# Reading a minibinder's interface with TrkA, side chain by side chain

The target is the potassium transporter TrkA from Actinomycetota, possibly just one domain of it.

Target sequence: MHIDRTTVPGSGTLHHIVTRGGIRLAVLVGRDGDRQVFVYDDAKDEPATEVLLAPDEADGLAEILHSRPIADRVRTLERRVDALIGERGS

Starting minibinder: GKSMKELFEEIFELAAKLYENALNGKPYDEELQDEILSKVDELKKQYGGKSISRKFFSMAVNFVRAVKKGENKDKLKRRLDLILRFVKEAQ

Predicted complex (target, then binder):
């Protein structure tokens, strides 16, 4: 994941993010506690979608994103191994 | 105060100057950047409730970032043309 930052004095910092899957998005971290999320089409510079989050909504989303479902990651690896072993036979 | 269209126009004019400097190989102008970002802040404060204004905000900030990072001029022109389209559509 690649992150660049541009500070807009008075407004906050716009974080430009490129995920490993190639999705481009930006998050404005506002001085007023607001958060704005912009999602871009792959090749376009116009935001396809924008989301304005109140401070409490942003906190709720952050709690969800912070969770680490280790069991889900392990289960995913197990499914991949099982599929590979089953397809090749033994 | 200024209308949303007037702010869009002012931001576009400054962005065009930043683009022209890049075309001419001039050093990146931090004062011009600061002027653009100050007007972008004003836009957010007055018109941040409007979707078109929020989209314009992101496009303008991304343009400034793209110039600073040395993005190629054809791509910079396409970004600037998009900004101009929003100016023409603003009321």
């Amino acid at each position: 994941m690649h992150i660049d930052r541009t500070t807009v004095p008075g407004s906050g910092t716009l974080h430009h993010i490129v995920t490993r899957g190639g999705i481009r998005l930006a998050v404005l971290v506002g001085r007023d506690g607001d958060r704005q999320v912009f999602v871009y089409d792959d090749a376009k510079d116009e935001p396809a979608t924008e989301v304005l989050l109140a401070p409490d909504e942003a906190d709720g989303l952050a709690e969800i994103l912070h969770s680490r479902p280790i069991a889900d990651r392990v289960r995913t690896l197990e499914r991949r191994v099982d599929a590979l072993i089953g397809e090749r036979g033994s | 105060g200024k209308s949303m269209k007037e702010l869009f126009e002012e931001i576009f004019e400054l962005a065009a100057k930043l683009y022209e400097n890049a075309l001419n190989g001039k050093p990146y102008d931090e004062e011009l950047q600061d002027e653009i970002l100050s007007k972008v802040d004003e836009l957010k404060k007055q018109y941040g409730g409007k979707s078109i204004s929020r989209k314009f905000f992101s496009m303008a900030v991304n343009f400034v970032r793209a110039v600073k990072k040395g993005e190629n001029k054809d791509k910079l022109k396409r970004r600037l043309d998009l900004i101009l389209r929003f100016v023409k559509e603003a009321q």

Every structure here is a prediction, and every effect on binding is computed from those models rather than measured.

## The sheet face and the stretch around target P9

The first variant is S58M, in the binder's third helix, where serine rests against target F38. Does it give better predicted affinity than the starting design?

No, predicted affinity is poorer, so the start remains the working design. The variant finds no reliable placement on the target, perhaps because methionine is too long for the space over the target's sheet.

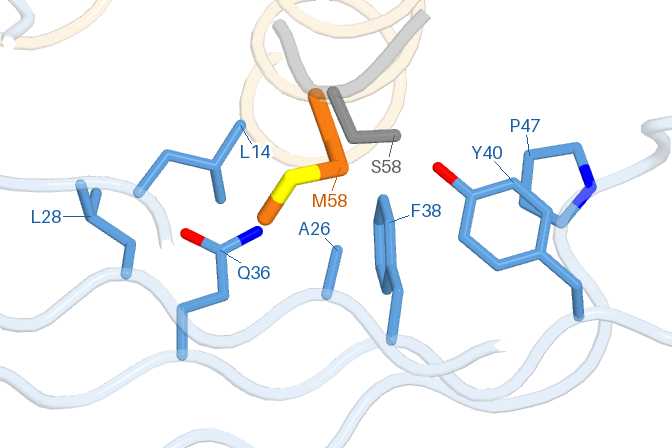
S58M near target L14, F38, Y40 and P47, with the old side chain in gray, the new one in orange and target residues in blue. These views use one predicted model apiece and draw its polar contacts as dashes; the text follows the consensus of the predictions, so the two can differ.

L37, in the binder's second helix, only grazes target T7, V8 and P9. Does L37F reduce the predicted affinity?

No, it seems to increase, and L37F joins the working design. The ring packs against target T6, V8 and P9, although binder R65 loses a hydrogen bond to target H16. A broader hydrophobic side chain probably covers surface that leucine can hardly reach.

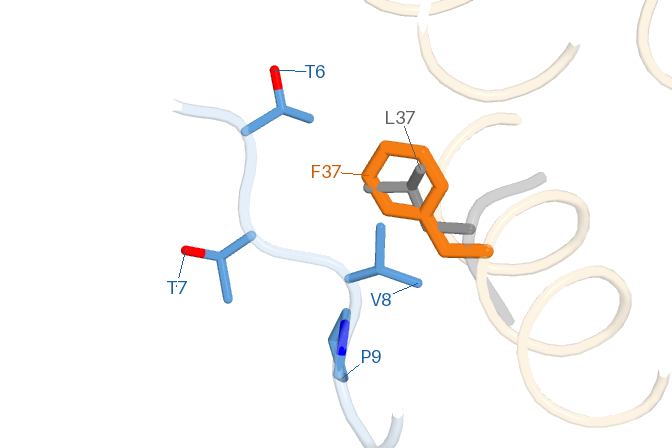
L37F beside target T6, T7, V8 and P9.

F37S/R85N replaces that ring, along with a binder arginine that forms a salt bridge with target E46. Has modelled binding improved over the working design?

No, it has declined sharply, and the binder's position becomes uncertain. Losing either the hydrophobic cover or the charge pair could hurt, and this variant cannot separate the two.

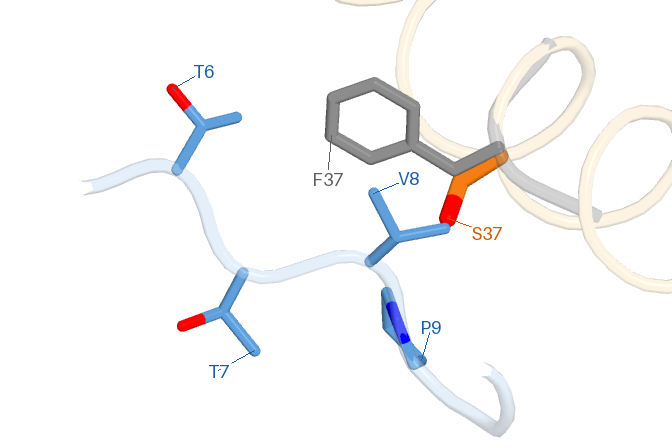
F37S laid onto the earlier design's pose, with target T6, T7, V8 and P9.

## The rim of the interface

K50 sits in a binder loop and makes no lasting contact with the target. What does K50E do to the predicted interaction?

Nothing notable: it holds, and the working design keeps K50. Glutamate makes no lasting contact either, which probably explains why reversing the charge matters so little.

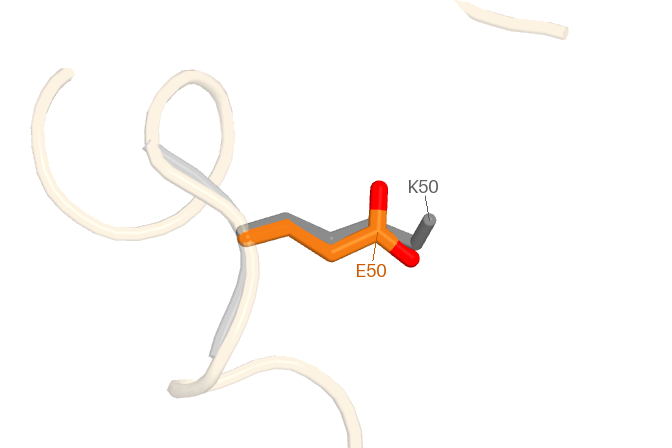
K50E, with no target residue near enough to draw.

F86, in the binder's fourth helix, lies against target E46. Is the F86D variant predicted to bind more tightly or more loosely than the working design?

More loosely, so F86 stays. Aspartate has no steady partner on the target. Elsewhere, binder S58 gains a hydrogen bond to target Y40, and binder R54 stops packing against target E50. The likely cost is trading a broad packing surface for a negative charge near an acidic loop.

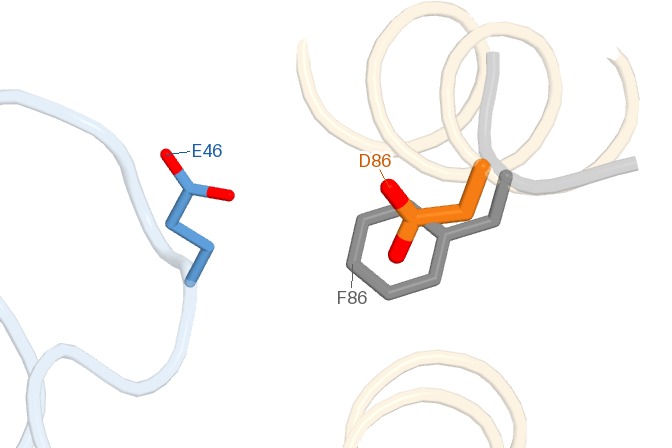
F86D beside target E46.

## The third helix across the target's strands

F57M/N62W changes two residues in the binder's third helix: F57 nestles against target V8, S11 and L28, and N62 hydrogen-bonds to target Y40. Is this variant predicted to be worse at binding than the working design?

Yes, far worse, with no dependable model of the complex. Methionine may fill the ring's place poorly, or tryptophan may crowd a site that held a small polar group. Neither can be blamed alone.

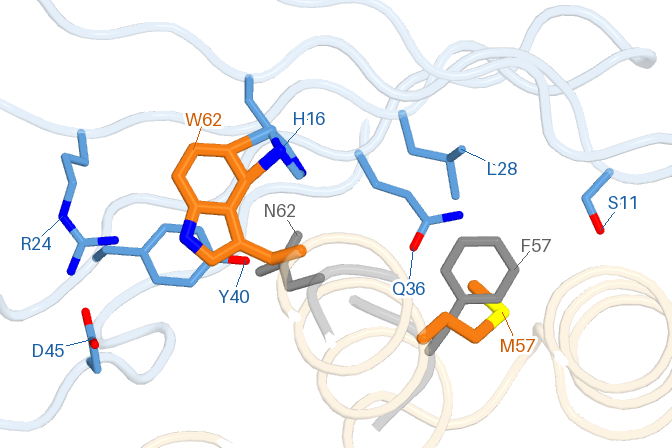
F57M and N62W among target S11, H16, L28 and Y40.

F57W on its own puts a larger aromatic group in place of the ring that meets target V8, S11 and L28. Does it give better predicted affinity?

No, predicted affinity is much poorer, and the binder no longer docks convincingly. The site seems to select for shape, with room for phenylalanine but probably not for tropyophan's fused rings.

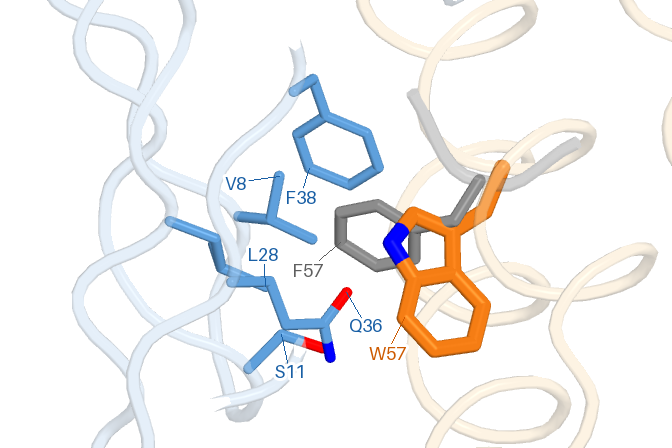
F57W laid onto the earlier design's pose, near target V8, S11, L28 and F38.

Binder R54 touches target Q36 and forms a salt bridge with target E50, while binder N62 bonds to target Y40. Does R54L/N62K reduce the computed affinity?

Yes, it seems to decrease. Leucine still touches Q36 and E50 but cannot pair with a charge. Lysine lies against Y40 and bridges to target D45, at the price of approaching the positive target R24. Nearby binder residues gain hydrogen bonds and lose some packing. The missing E50 bridge and the repulsion plausibly outweigh the gains.

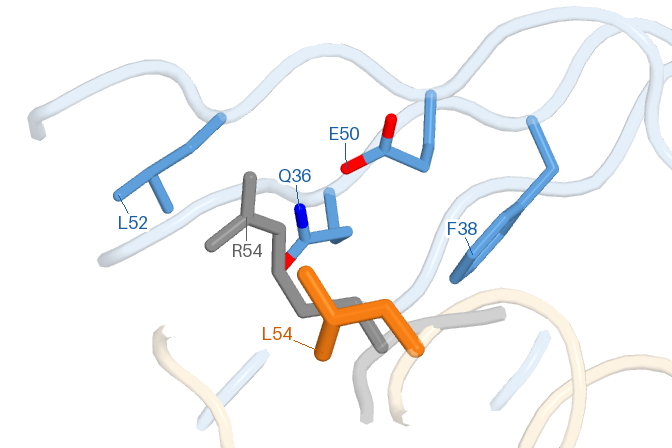
R54L with target Q36, F38, E50 and L52.

Further along the helix, binder R65 leans on target D4 and H16 and makes a salt bridge with D4. Does R65S improve modelled binding?

No, it declines steeply, leaving no trustworthy binding geometry. Serine has neither arginine's reach nor its charge, which suggests that the link to D4 anchors this end of the helix.

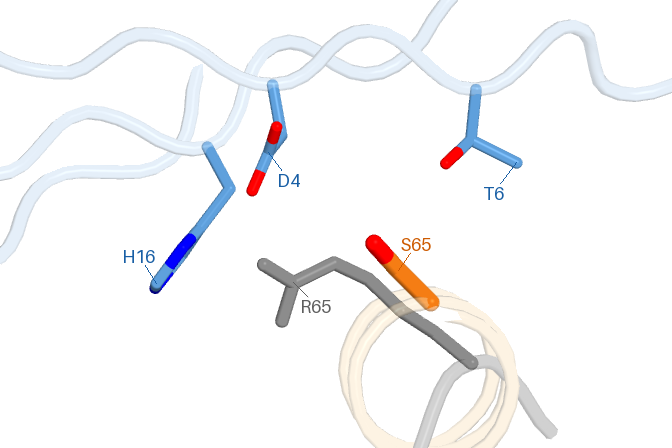
R65S with target D4, T6 and H16.

## Polar contacts around the core

D41P/K69Y alters two polar sites on the binder. D41, in the second helix, touches target G10 and hydrogen-bonds to the backbone and side chain of target S11, while K69 pairs with target D4. What happens to the predicted interaction?

It loosens greatly, and no clear bound arrangement emerges. Proline cannot reproduce those hydrogen bonds and tends to distort helices, while tyrosine gives up the charge. Either could be responsible.

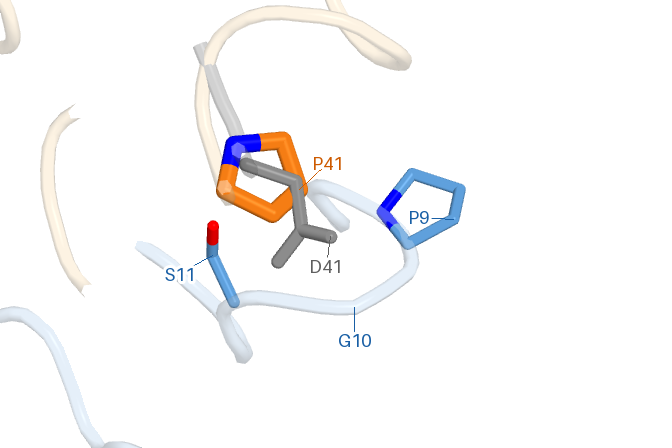
D41P beside target P9, G10 and S11.

R54D/K55A replaces the binder arginine that pairs with target E50 and the neighboring lysine, which rests on target P47 and E50. Is this variant expected to bind more tightly or more loosely?

Far more loosely, and the model cannot place it with confidence. Together the mutations remove two positive charges and add a negative one near E50, probably turning attraction into repulsion.

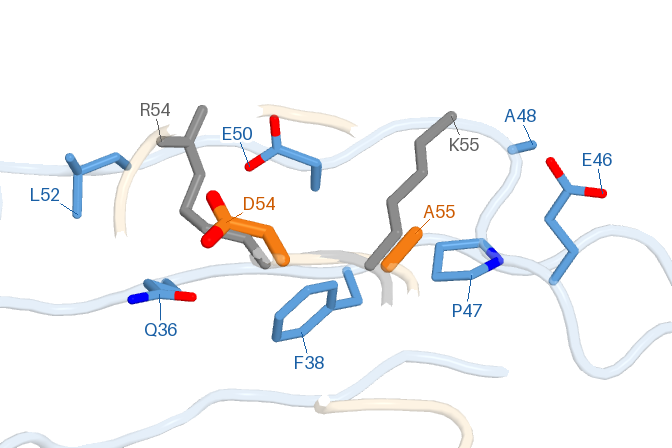
R54D and K55A laid onto the earlier design's pose, near target Q36, P47 and E50.

R65E reverses the charge of the binder residue that touches target H16 and bridges to target D4. Is its predicted binding worse than the working design's?

Yes, much worse, without a settled pose. Glutamate would be expected to repel D4, but since neutral serine also fares badly, losing arginine may be explanation enough.

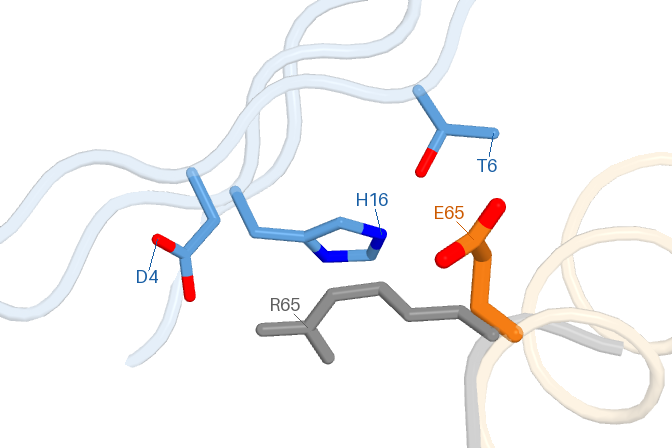
R65E with target D4, T6 and H16.

## The strand carrying target D4 and V8

F37V puts a small, branched hydrophobic residue where the binder's ring covers target T6, V8 and P9. Does it give better modelled affinity?

No, modelled affinity is far poorer, and the complex is too uncertain to read contacts from. Hydrophobicity alone seems insufficient: valine is probably too short to span the gap.

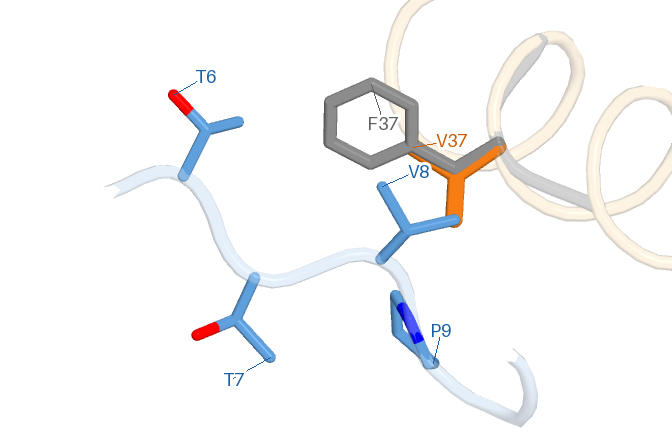
F37V laid onto the earlier design's pose, with target T6, T7, V8 and P9.

K55M/R65N neutralizes the binder lysine beside target P47 and E50 and the binder arginine paired with target D4. Does it reduce predicted affinity?

Yes, it seems to fall a long way, with no reliable docking. That fits the other replacements of R65, although K55M may contribute too.

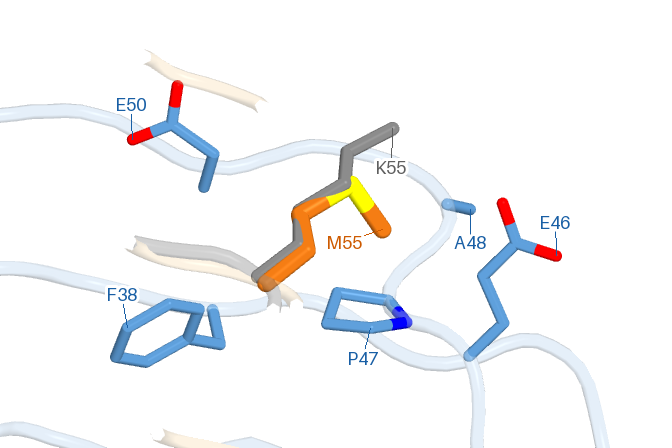
K55M laid onto the earlier design's pose, near target E46, P47 and E50.

V40, in the binder's second helix, just brushes target V8. Does V40A improve computed binding?

No, it is on a par, and the working design still carries only L37F. Alanine has no steady target contact, and binder R54 loses its packing against target E50. The valine's light touch apparently contributes little.

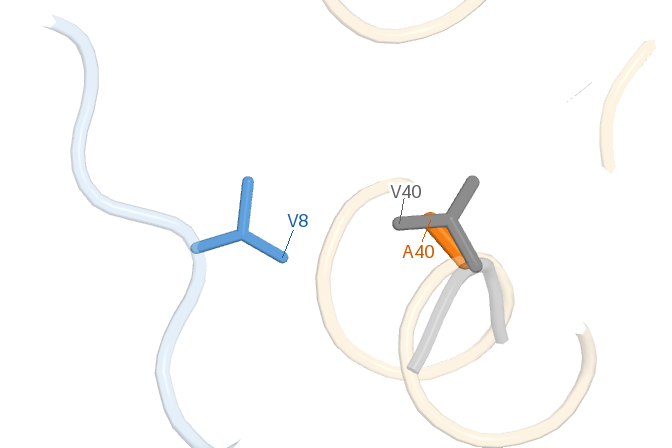
V40A beside target V8.

## The hydrophobic center and its flanking loops

S58V returns to the binder serine that sits against target F38. What does it do to the predicted interaction?

It tightens it greatly, and S58V enters the working design. Valine contacts both L14 and F38 on the target, while binder R54 shifts its packing from target Q36 and E50 to F38. Given methionine's poorer showing, this looks like a shallow hydrophobic space that a compact side chain fills and a long one overfills.

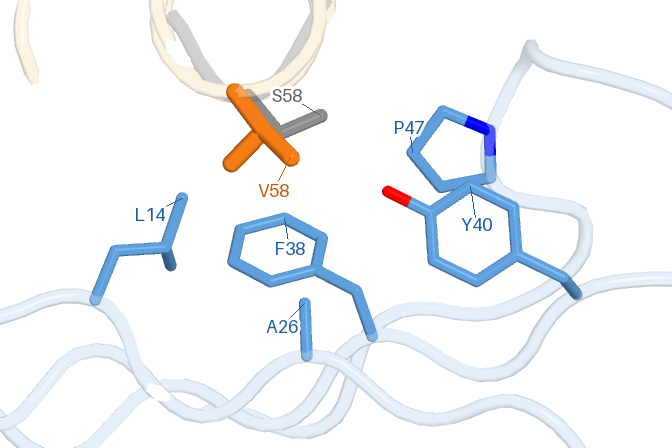
S58V among target L14, A26, F38, Y40 and P47.

Binder N62 now hydrogen-bonds to target H16 and Y40, while K75, in the binder's fourth helix, has no stable partner. Is N62T/K75R predicted to bind more tightly or more loosely than the working design?

More tightly, and both mutations are carried forward. Threonine gives up the hydrogen bonds and packs against H16. Arginine forms a salt bridge with target D45, despite coming close to target R24, and binder V58 now reaches target P47. The gain could come from the snugger packing, the new charge pair or both.

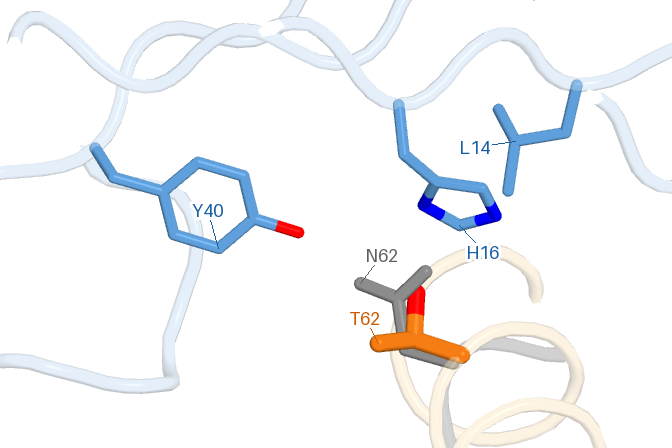
N62T with target L14, H16 and Y40.

M59, in the binder's third helix, lies against E46 and P47 in the target's acidic loop. Is the M59K variant worse at binding in the model?

Yes, far worse, even though lysine touches the same residues. Elsewhere, binder K55 loses its hydrogen bond to the backbone of P47, binder K44 leaves target L28, binder R54 moves from target F38 to Q36, and binder R79 approaches the like charge of target R24. The direct contacts do not explain the drop; perhaps partly burying a charge without a salt bridge unsettles the wider interface.

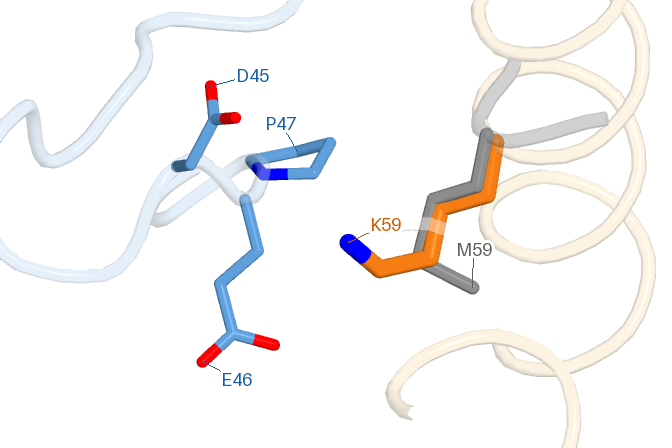
M59K beside target D45, E46 and P47.

F37L/K55R restores leucine where the binder's ring covers target T6, V8 and P9. It also replaces the binder lysine that touches target P47 and E50 and bonds to the P47 backbone. Has predicted binding improved?

No, it has declined, and neither mutation is kept. Leucine packs only against P9, arginine trades the lysine's contacts for a salt bridge with target E46, and binder K44 loses its bridge to target D32. Reduced coverage at position 37 fits the earlier comparison of leucine and phenylalanine, though K55R may share the cost.

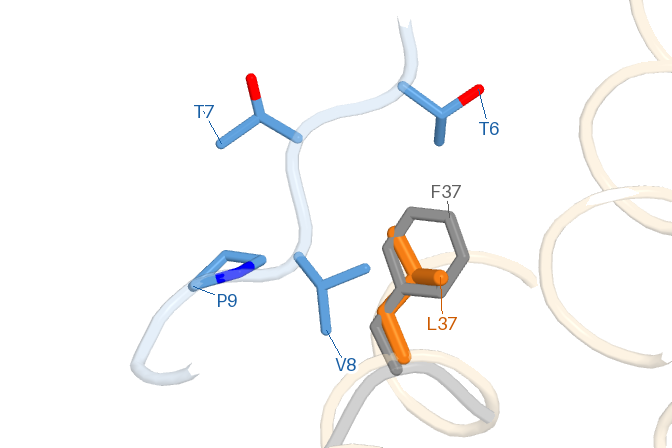
F37L with target T6, T7, V8 and P9.

## What this TrkA surface asks of a binder

The best design of the series is L37F/S58V/N62T/K75R, which is predicted to bind far better than the start.

Its sequence: GKSMKELFEEIFELAAKLYENALNGKPYDEELQDEIFSKVDELKKQYGGKSISRKFFVMAVTFVRAVKKGENKDRLKRRLDLILRFVKEAQ

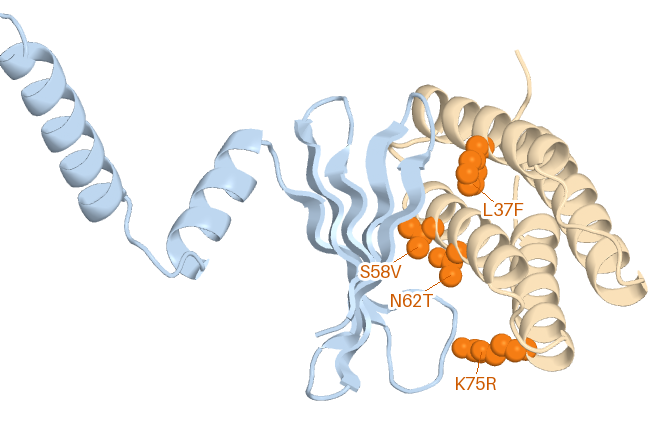
The whole final complex, with the target in pale blue, the binder in pale orange and side chains that differ from the start as orange spheres.

The predictions favor a hydrophobic center with closely matched side-chain sizes. Binder position 37 does best with phenylalanine, broad enough to cover target T6, V8 and P9. Position 58 prefers compact valine against target L14, F38 and P47. Phenylalanine suits position 57, over target V8, S11 and L28, and uncharged methionine suits position 59, against target E46 and P47. At the rim, binder F86 adds useful packing on E46.

Around that center, the models favor long, positive side chains that reach the target's acidic residues. The clearest case is binder R65 with target D4. Binder R54 with target E50, K69 with target D4 and R75 with target D45 fit the pattern, but their support comes from paired mutations. The same caution applies to binder D41, which hydrogen-bonds to target S11, and to binder K55 and T62, which meet target P47 and H16 respectively. Binder positions 40 and 50 tolerate the replacements tried.

The predictions argue against shrinking position 37, putting a long side chain at 58 or a larger ring at 57, and giving up R65. They also disfavor acidic residues facing the target's own, as at 65 and 86. Positive charge needs careful placement too: lysine at 59 is predicted to weaken binding sharply, even beside an acidic loop.